Reading a minibinder interface on a MerR regulator

A phenylalanine on a helix, with acidic and basic side chains around it, was the landmark of this binding site. It belonged to the target, a DNA-binding transcriptional MerR regulator from Actinomycetes, and facing it was a minibinder of 64 residues.

Target sequence: MTSPERMFSIGDVSARTGLSVDTLRFYEREALLPPIERTVGGRRVFSEDDVGWIGICQRLRASGMPLTEVAKYAALVAAGTGNESQRLELLKAHEVEVRSQMAALQDALDLITMKVSTYADALKRGRAEGLFVHDQVDDAYFSEVKPDQVAAGGA

Starting binder sequence: MIYSAADIAEALQQTAEQLERMLAYVEEDRDDYIYTLGMTEEQYEAHVRQVKLLLRIAQEREAQ

In silico complex, binder last:
Amino acid sequence: MTSPERMFSIGDVSARTGLSVDTLRFYEREALLPPIERTVGGRRVFSEDDVGWIGICQRLRASGMPLTEVAKYAALVAAGTGNESQRLELLKAHEVEVRSQMAALQDALDLITMKVSTYADALKRGRAEGLFVHDQVDDAYFSEVKPDQVAAGGA
Amino acid sequence: MIYSAADIAEALQQTAEQLERMLAYVEEDRDDYIYTLGMTEEQYEAHVRQVKLLLRIAQEREAQ
């Protein structure tokens, strides 16, 4: 008896990843996946490496990487050694974009943190001052234009 | 198949053009869904309806 290697049906992969069969077939057809092995009966079988790769695709997509860019990355990996600088360039470009989005979220969090502190302090005093019904404090804060902030992060 | 939050989040990132291609693939693969995966015709049609709904949402979003 040969050593068992774990193989997964498309249903198993769907359950494990949370992606529908429709999305998994779409990933295969759009060349995000390497050619997937099939049984004699024509059923797709996924290796542990295939599942691991799908997980990488999921995380890249969840971080906002466009599907076409993930497909480019997959094509570079599938081509084998010798294109590592192209892989690096593609991943660095996405890293820059993710860091920009993180900076925008941090700015939004700082604002929310300030407002939470202000309202919490007002409530602790047991007297709501005009801060809750008057937005002049908020107007003053937002009167200054902040380039490269939340308003620019709509991509 | 029951769609998870992860699958819905992924689908909402797809463009109308990508969802049009996904729908075409699901329609091309009808026999595989039914005879290989063992879906009833009703189950398969539910998958088609789901992708069509996602496509309509993406089209509306892109028209904004």

Every structure and every effect on binding described here was computed, and none was measured.

In the starting model, that phenylalanine, target Phe26, lay against the binder's second helix, as did target Asp22, Arg25, Arg29 and Glu30. The binder's first helix met the target loop from Gly18 to Ser20 and reached target Arg61, while its third helix touched target Asp22. Each mutant was made from and compared with the template, meaning the best design so far, which at first was the starting binder.

1. Asp29→Glu was predicted to be neutral, and the template stayed as it was. In the binder's second helix, the aspartate formed salt bridges with target Arg25 and Arg29, and the glutamate kept them. Arginines are long and flexible, which probably let them accommodate an acid longer by one methylene group.

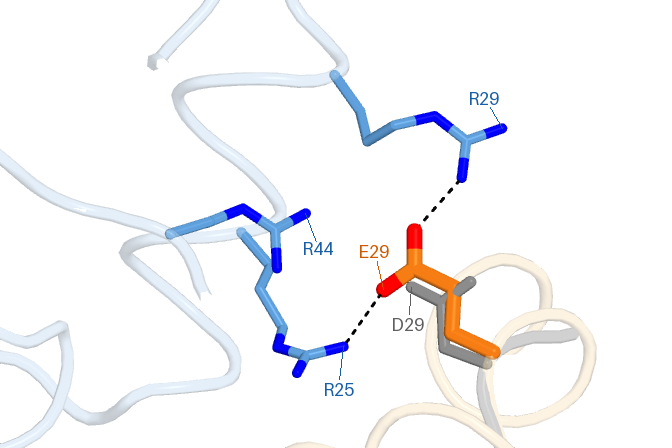
Asp29→Glu, with the old side chain in gray, the new one in orange, and target Arg25, Arg29 and Arg44 in blue. Throughout, dashed lines are the polar contacts of just the one model drawn; only those that persist from model to model count as bonds in the text.

2. Asp7→Ser brought a large predicted loss. This first-helix aspartate had rested against target Leu19 and Ser20 and hydrogen-bonded to Ser20 and Thr23. The serine still touched target Ser20 and made a backbone hydrogen bond with target Gly18, but binder Ser4 let go of that glycine, and binder Glu10 switched its hydrogen bond from target Tyr27 to Thr23. This rearrangement may have mattered more than the missing carboxylate.

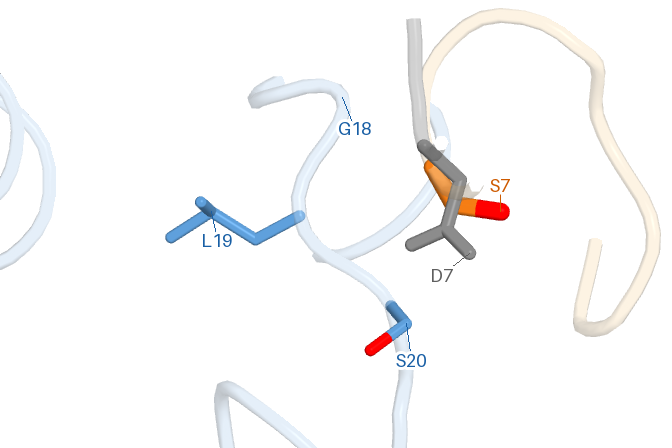
Asp7→Ser near target Gly18, Leu19 and Ser20, with the old binder laid onto the new pose.

3. With Thr36→Ile, predicted binding was much weaker. The threonine, late in the second helix, had leaned on target Arg43 and hydrogen-bonded to it through its own backbone. The mutant could not be placed reliably on the target, so its contacts were unknown. A bulkier, wholly nonpolar side chain may have fitted poorly beside that charged loop.

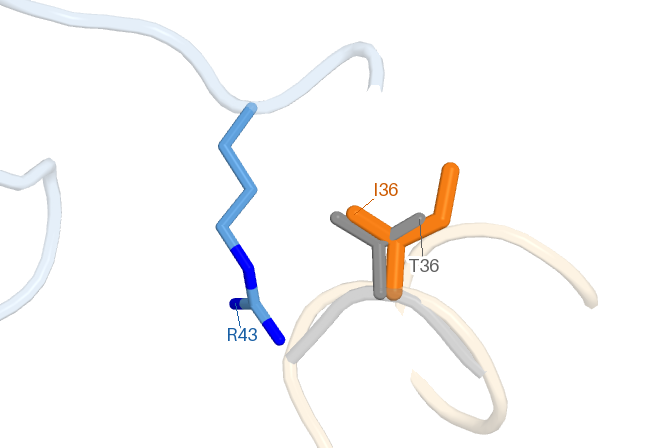
Thr36→Ile beside target Arg43, with the mutant laid onto the template's pose.

4. Val26→Arg was predicted to be strongly deleterious. The second-helix valine had sat against target Asp22, and the mutant gave no trustworthy bound arrangement. An arginine facing an aspartate looks attractive on paper, but there may have been too little room for it, since binder Tyr33 and His47 also converged on that aspartate.

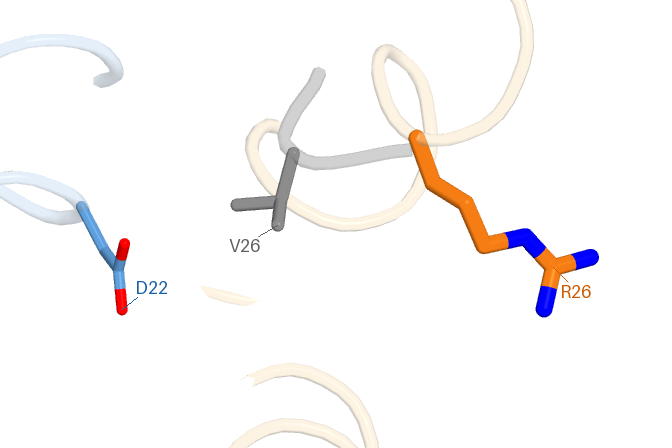
Val26→Arg and target Asp22, with the mutant superimposed on the template's pose.

5. Asp7→Glu made predicted binding far weaker. The charge was preserved, yet the model no longer settled on a dependable complex, so the fate of the contacts with target Leu19, Ser20 and Thr23 could not be read. Perhaps the first helix passed too close to the target loop to accept a longer side chain.

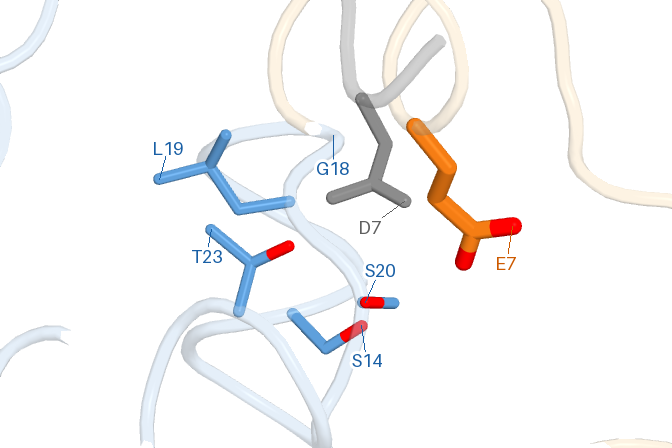
Asp7→Glu laid onto the template's pose, near target Gly18, Leu19, Ser20 and Thr23.

6. A large predicted loss followed His47→Thr. From the third helix, the histidine had touched and hydrogen-bonded to target Asp22, whereas the shorter threonine only touched it. Binder Tyr33 also lost its hydrogen bond to that aspartate, and binder Val26 lost contact with it. The histidine therefore seemed to support a whole network around the target's carboxylate.

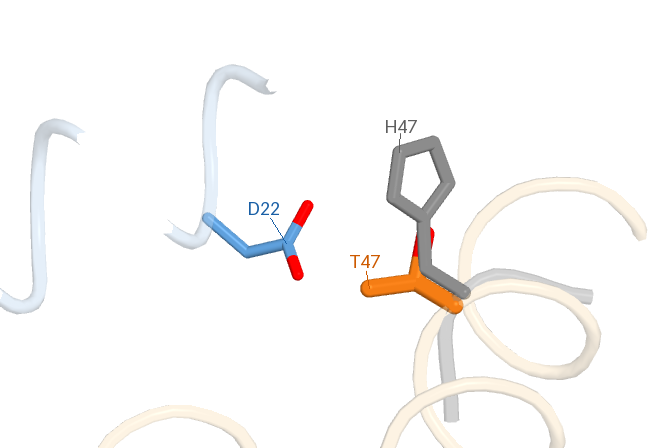
His47→Thr next to target Asp22.

7. For Gln13→Tyr, predicted binding was much weaker. The first-helix glutamine had lain along target Arg61 and hydrogen-bonded to its backbone. The tyrosine rested on target Gly64 instead, and binder Gln18 picked up a contact with target Leu67. The new packing apparently did not make up for replacing a slim, flexible amide with a rigid ring.

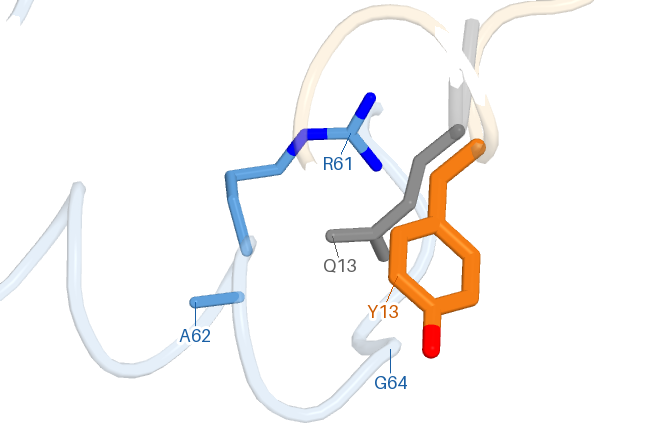
Gln13→Tyr with target Arg61, Ala62 and Gly64.

8. Glu10→Asp was predicted to be deleterious. The glutamate had extended from the first helix to target Leu19, Tyr27 and Arg61, hydrogen-bonding to the tyrosine and forming a salt bridge with the arginine. The aspartate kept the salt bridge and added a backbone hydrogen bond to the same arginine, but no longer reached the leucine or tyrosine. Charge alone seemed insufficient here without the length.

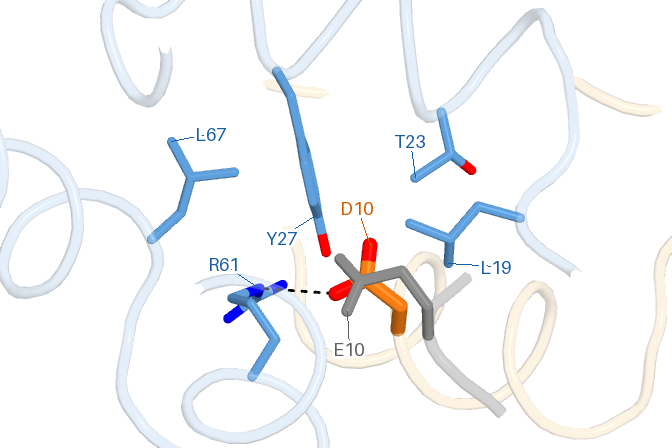
Glu10→Asp among target Leu19, Thr23, Tyr27, Arg61 and Leu67.

9. Arg21→Val produced a large predicted loss. The binder's second helix gave up a salt bridge with target Glu30 in exchange for a valine contact with target Phe26. Elsewhere, binder Gln14 came away from that phenylalanine and binder Glu10 from target Leu19. A small hydrophobic contact was apparently a poor substitute for the charge pair.

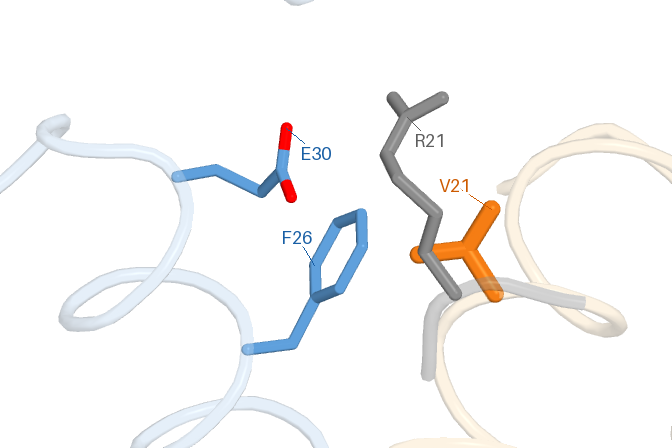
Arg21→Val facing target Phe26 and Glu30.

10. Ala6→Phe left predicted binding far weaker. The first-helix alanine had only grazed the target, whereas the phenylalanine pressed against target Leu19, Gln58 and Ala62. At the same time, binder Asp7 and Glu10 lost their packing against that leucine, and binder Ser4 its packing against target Gly18. The ring may have won its contacts by displacing its neighbours.

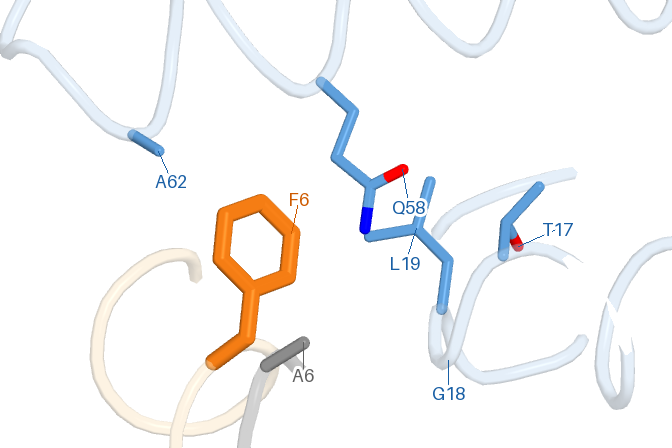
Ala6→Phe with target Thr17, Gly18, Leu19, Gln58 and Ala62.

11. Ala6→Leu was predicted to be strongly deleterious. Where the alanine had brushed target Thr17, Gly18, Leu19 and Gln58, the leucine brushed only Thr17. Such faint contacts did not explain the size of the effect, although together with the phenylalanine mutant it suggested that this position had little tolerance for bulk.

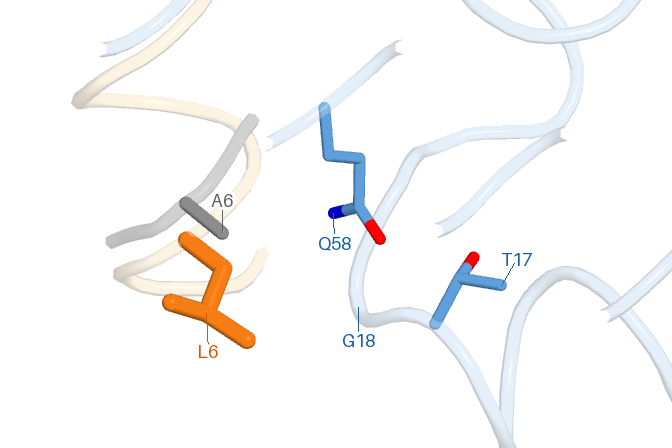
Ala6→Leu near target Thr17, Gly18 and Gln58.

12. After Arg21→His, predicted binding was much weaker, and the binder's placement on the target became uncertain. Histidine is shorter than arginine and mostly uncharged at neutral pH, so it was unlikely to sustain the salt bridge with target Glu30. Like the valine mutant, it pointed to a need for a long, positive side chain.

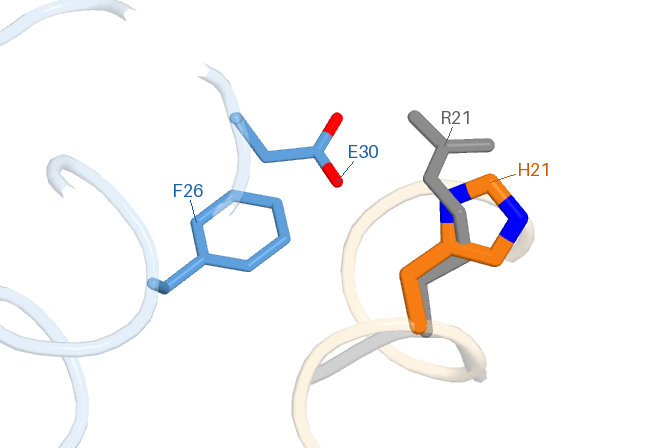
Arg21→His superimposed on the template's pose, with target Phe26 and Glu30.

13. Tyr25→Arg gave a large predicted loss. The binder's tyrosine, in the second helix, had spread across target Phe26, Arg29 and Glu30 and hydrogen-bonded to the glutamate. No reliable complex emerged for the mutant. Arginine could in principle have paired with that glutamate, but it lacked the aromatic ring and may have been repelled by target Arg29.

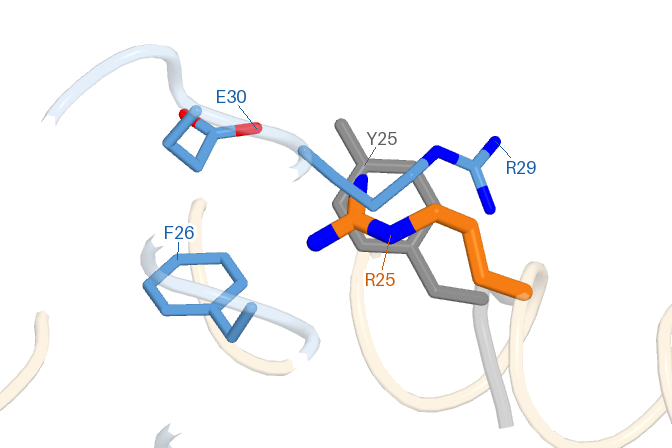
Tyr25→Arg laid onto the template's pose, with target Phe26, Arg29 and Glu30.

14. Asp7→Ala made predicted binding stronger, and this mutant became the template. The alanine only skimmed target Gly18 and Ser20, giving up the aspartate's hydrogen bonds. Binder Tyr3 now hydrogen-bonded to target Ser20 and leaned on target Asp22, and binder Gln13 bonded to the backbone of target Ala62. Binder Ser4 left target Gly18, and binder Glu10 stopped packing against target Tyr27. Alanine favors a helix more than serine or aspartate does, is smaller than glutamate, and has no polar side chain to strip of water, which together might explain why it fared best at this position.

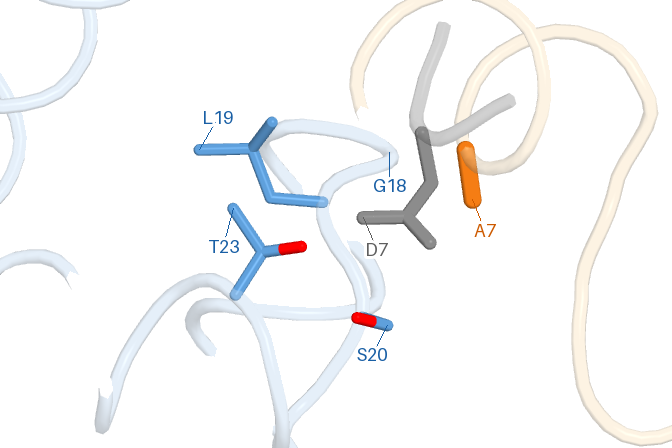
Asp7→Ala beside target Gly18, Leu19, Ser20 and Thr23.

15. Leu37→Gln was predicted to be beneficial and joined Asp7→Ala in the template. Late in the second helix, the leucine had made only glancing contact with target Ile10, Val21 and Arg25, and the glutamine likewise just grazed Ile10 and Arg25. The contacts did not account for the gain. A polar amide may simply have suited the rim of a charged site better.

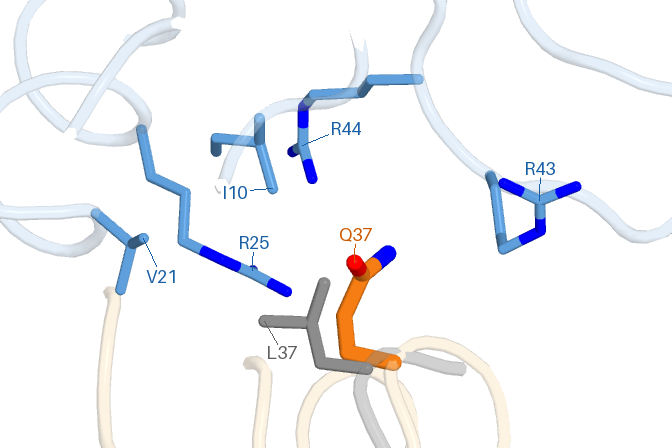
Leu37→Gln with target Ile10, Val21, Arg25, Arg43 and Arg44.

16. Gln14→Phe left predicted binding essentially unchanged and was not carried forward. From the loop after the first helix, the glutamine had touched target Phe26, and the phenylalanine reached target Thr23 and Leu67 as well. Binder Glu10 and Thr36 gained hydrogen bonds to target Ser20 and Arg43, respectively, but binder Tyr3 lost its bonds to target Ser20 and Asp22. The gains and losses may have cancelled.

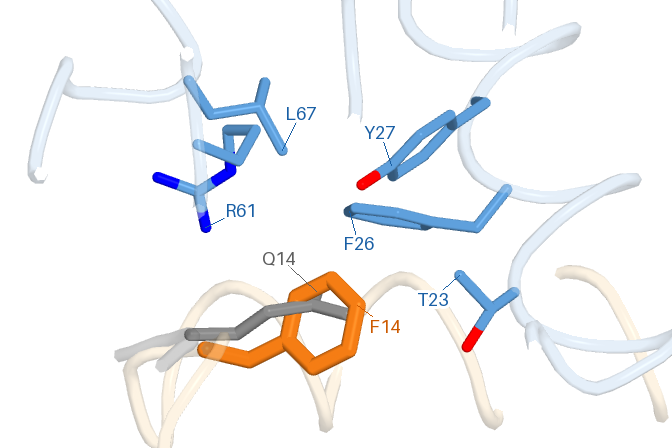
Gln14→Phe among target Thr23, Phe26, Tyr27, Arg61 and Leu67.

The best design overall was Asp7→Ala + Leu37→Gln. Its predicted binding was much stronger than that of the starting binder, and its interface was modelled with confidence.

Final binder sequence: MIYSAAAIAEALQQTAEQLERMLAYVEEDRDDYIYTQGMTEEQYEAHVRQVKLLLRIAQEREAQ

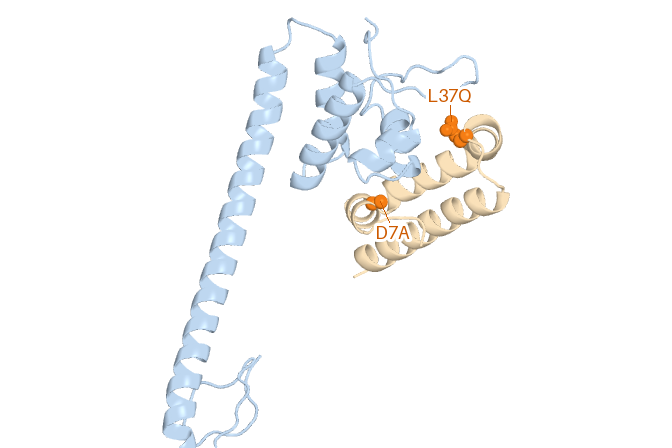
The whole final complex, with the target in pale blue, the binder in pale orange, and the side chains from Asp7→Ala + Leu37→Gln as orange spheres.

Against this target, the predictions favored a second helix that covered target Phe26 and complemented the surrounding charges. Binder Tyr25 lay on that ring, along with binder Gln14, Gln18 and Met22, while the long, positive binder Arg21 paired with target Glu30. Acids at binder positions 28, 29 and 32 faced the cluster of target Arg25, Arg29 and Arg44, with either acid serving at position 29. Around target Asp22, the favored arrangement was a compact binder Val26 and hydrogen bonds from binder Tyr3, Tyr33 and His47. The small, polar binder Thr36 was preferred to isoleucine beside target Arg43.

Elsewhere in the binder, the predictions favored alanine at positions 6 and 7, the reach of glutamate at 10, and glutamine at 13 and 37. They argued against enlarging positions 6, 7, 13, 26 or 36, putting serine at 7, shortening positions 10, 21 or 47, and trading the ring at 25 for arginine. Aromatic rings added at 6, 13 and 14 made new contacts without any predicted gain, so preserving the polar network appeared to count for more than adding bulk.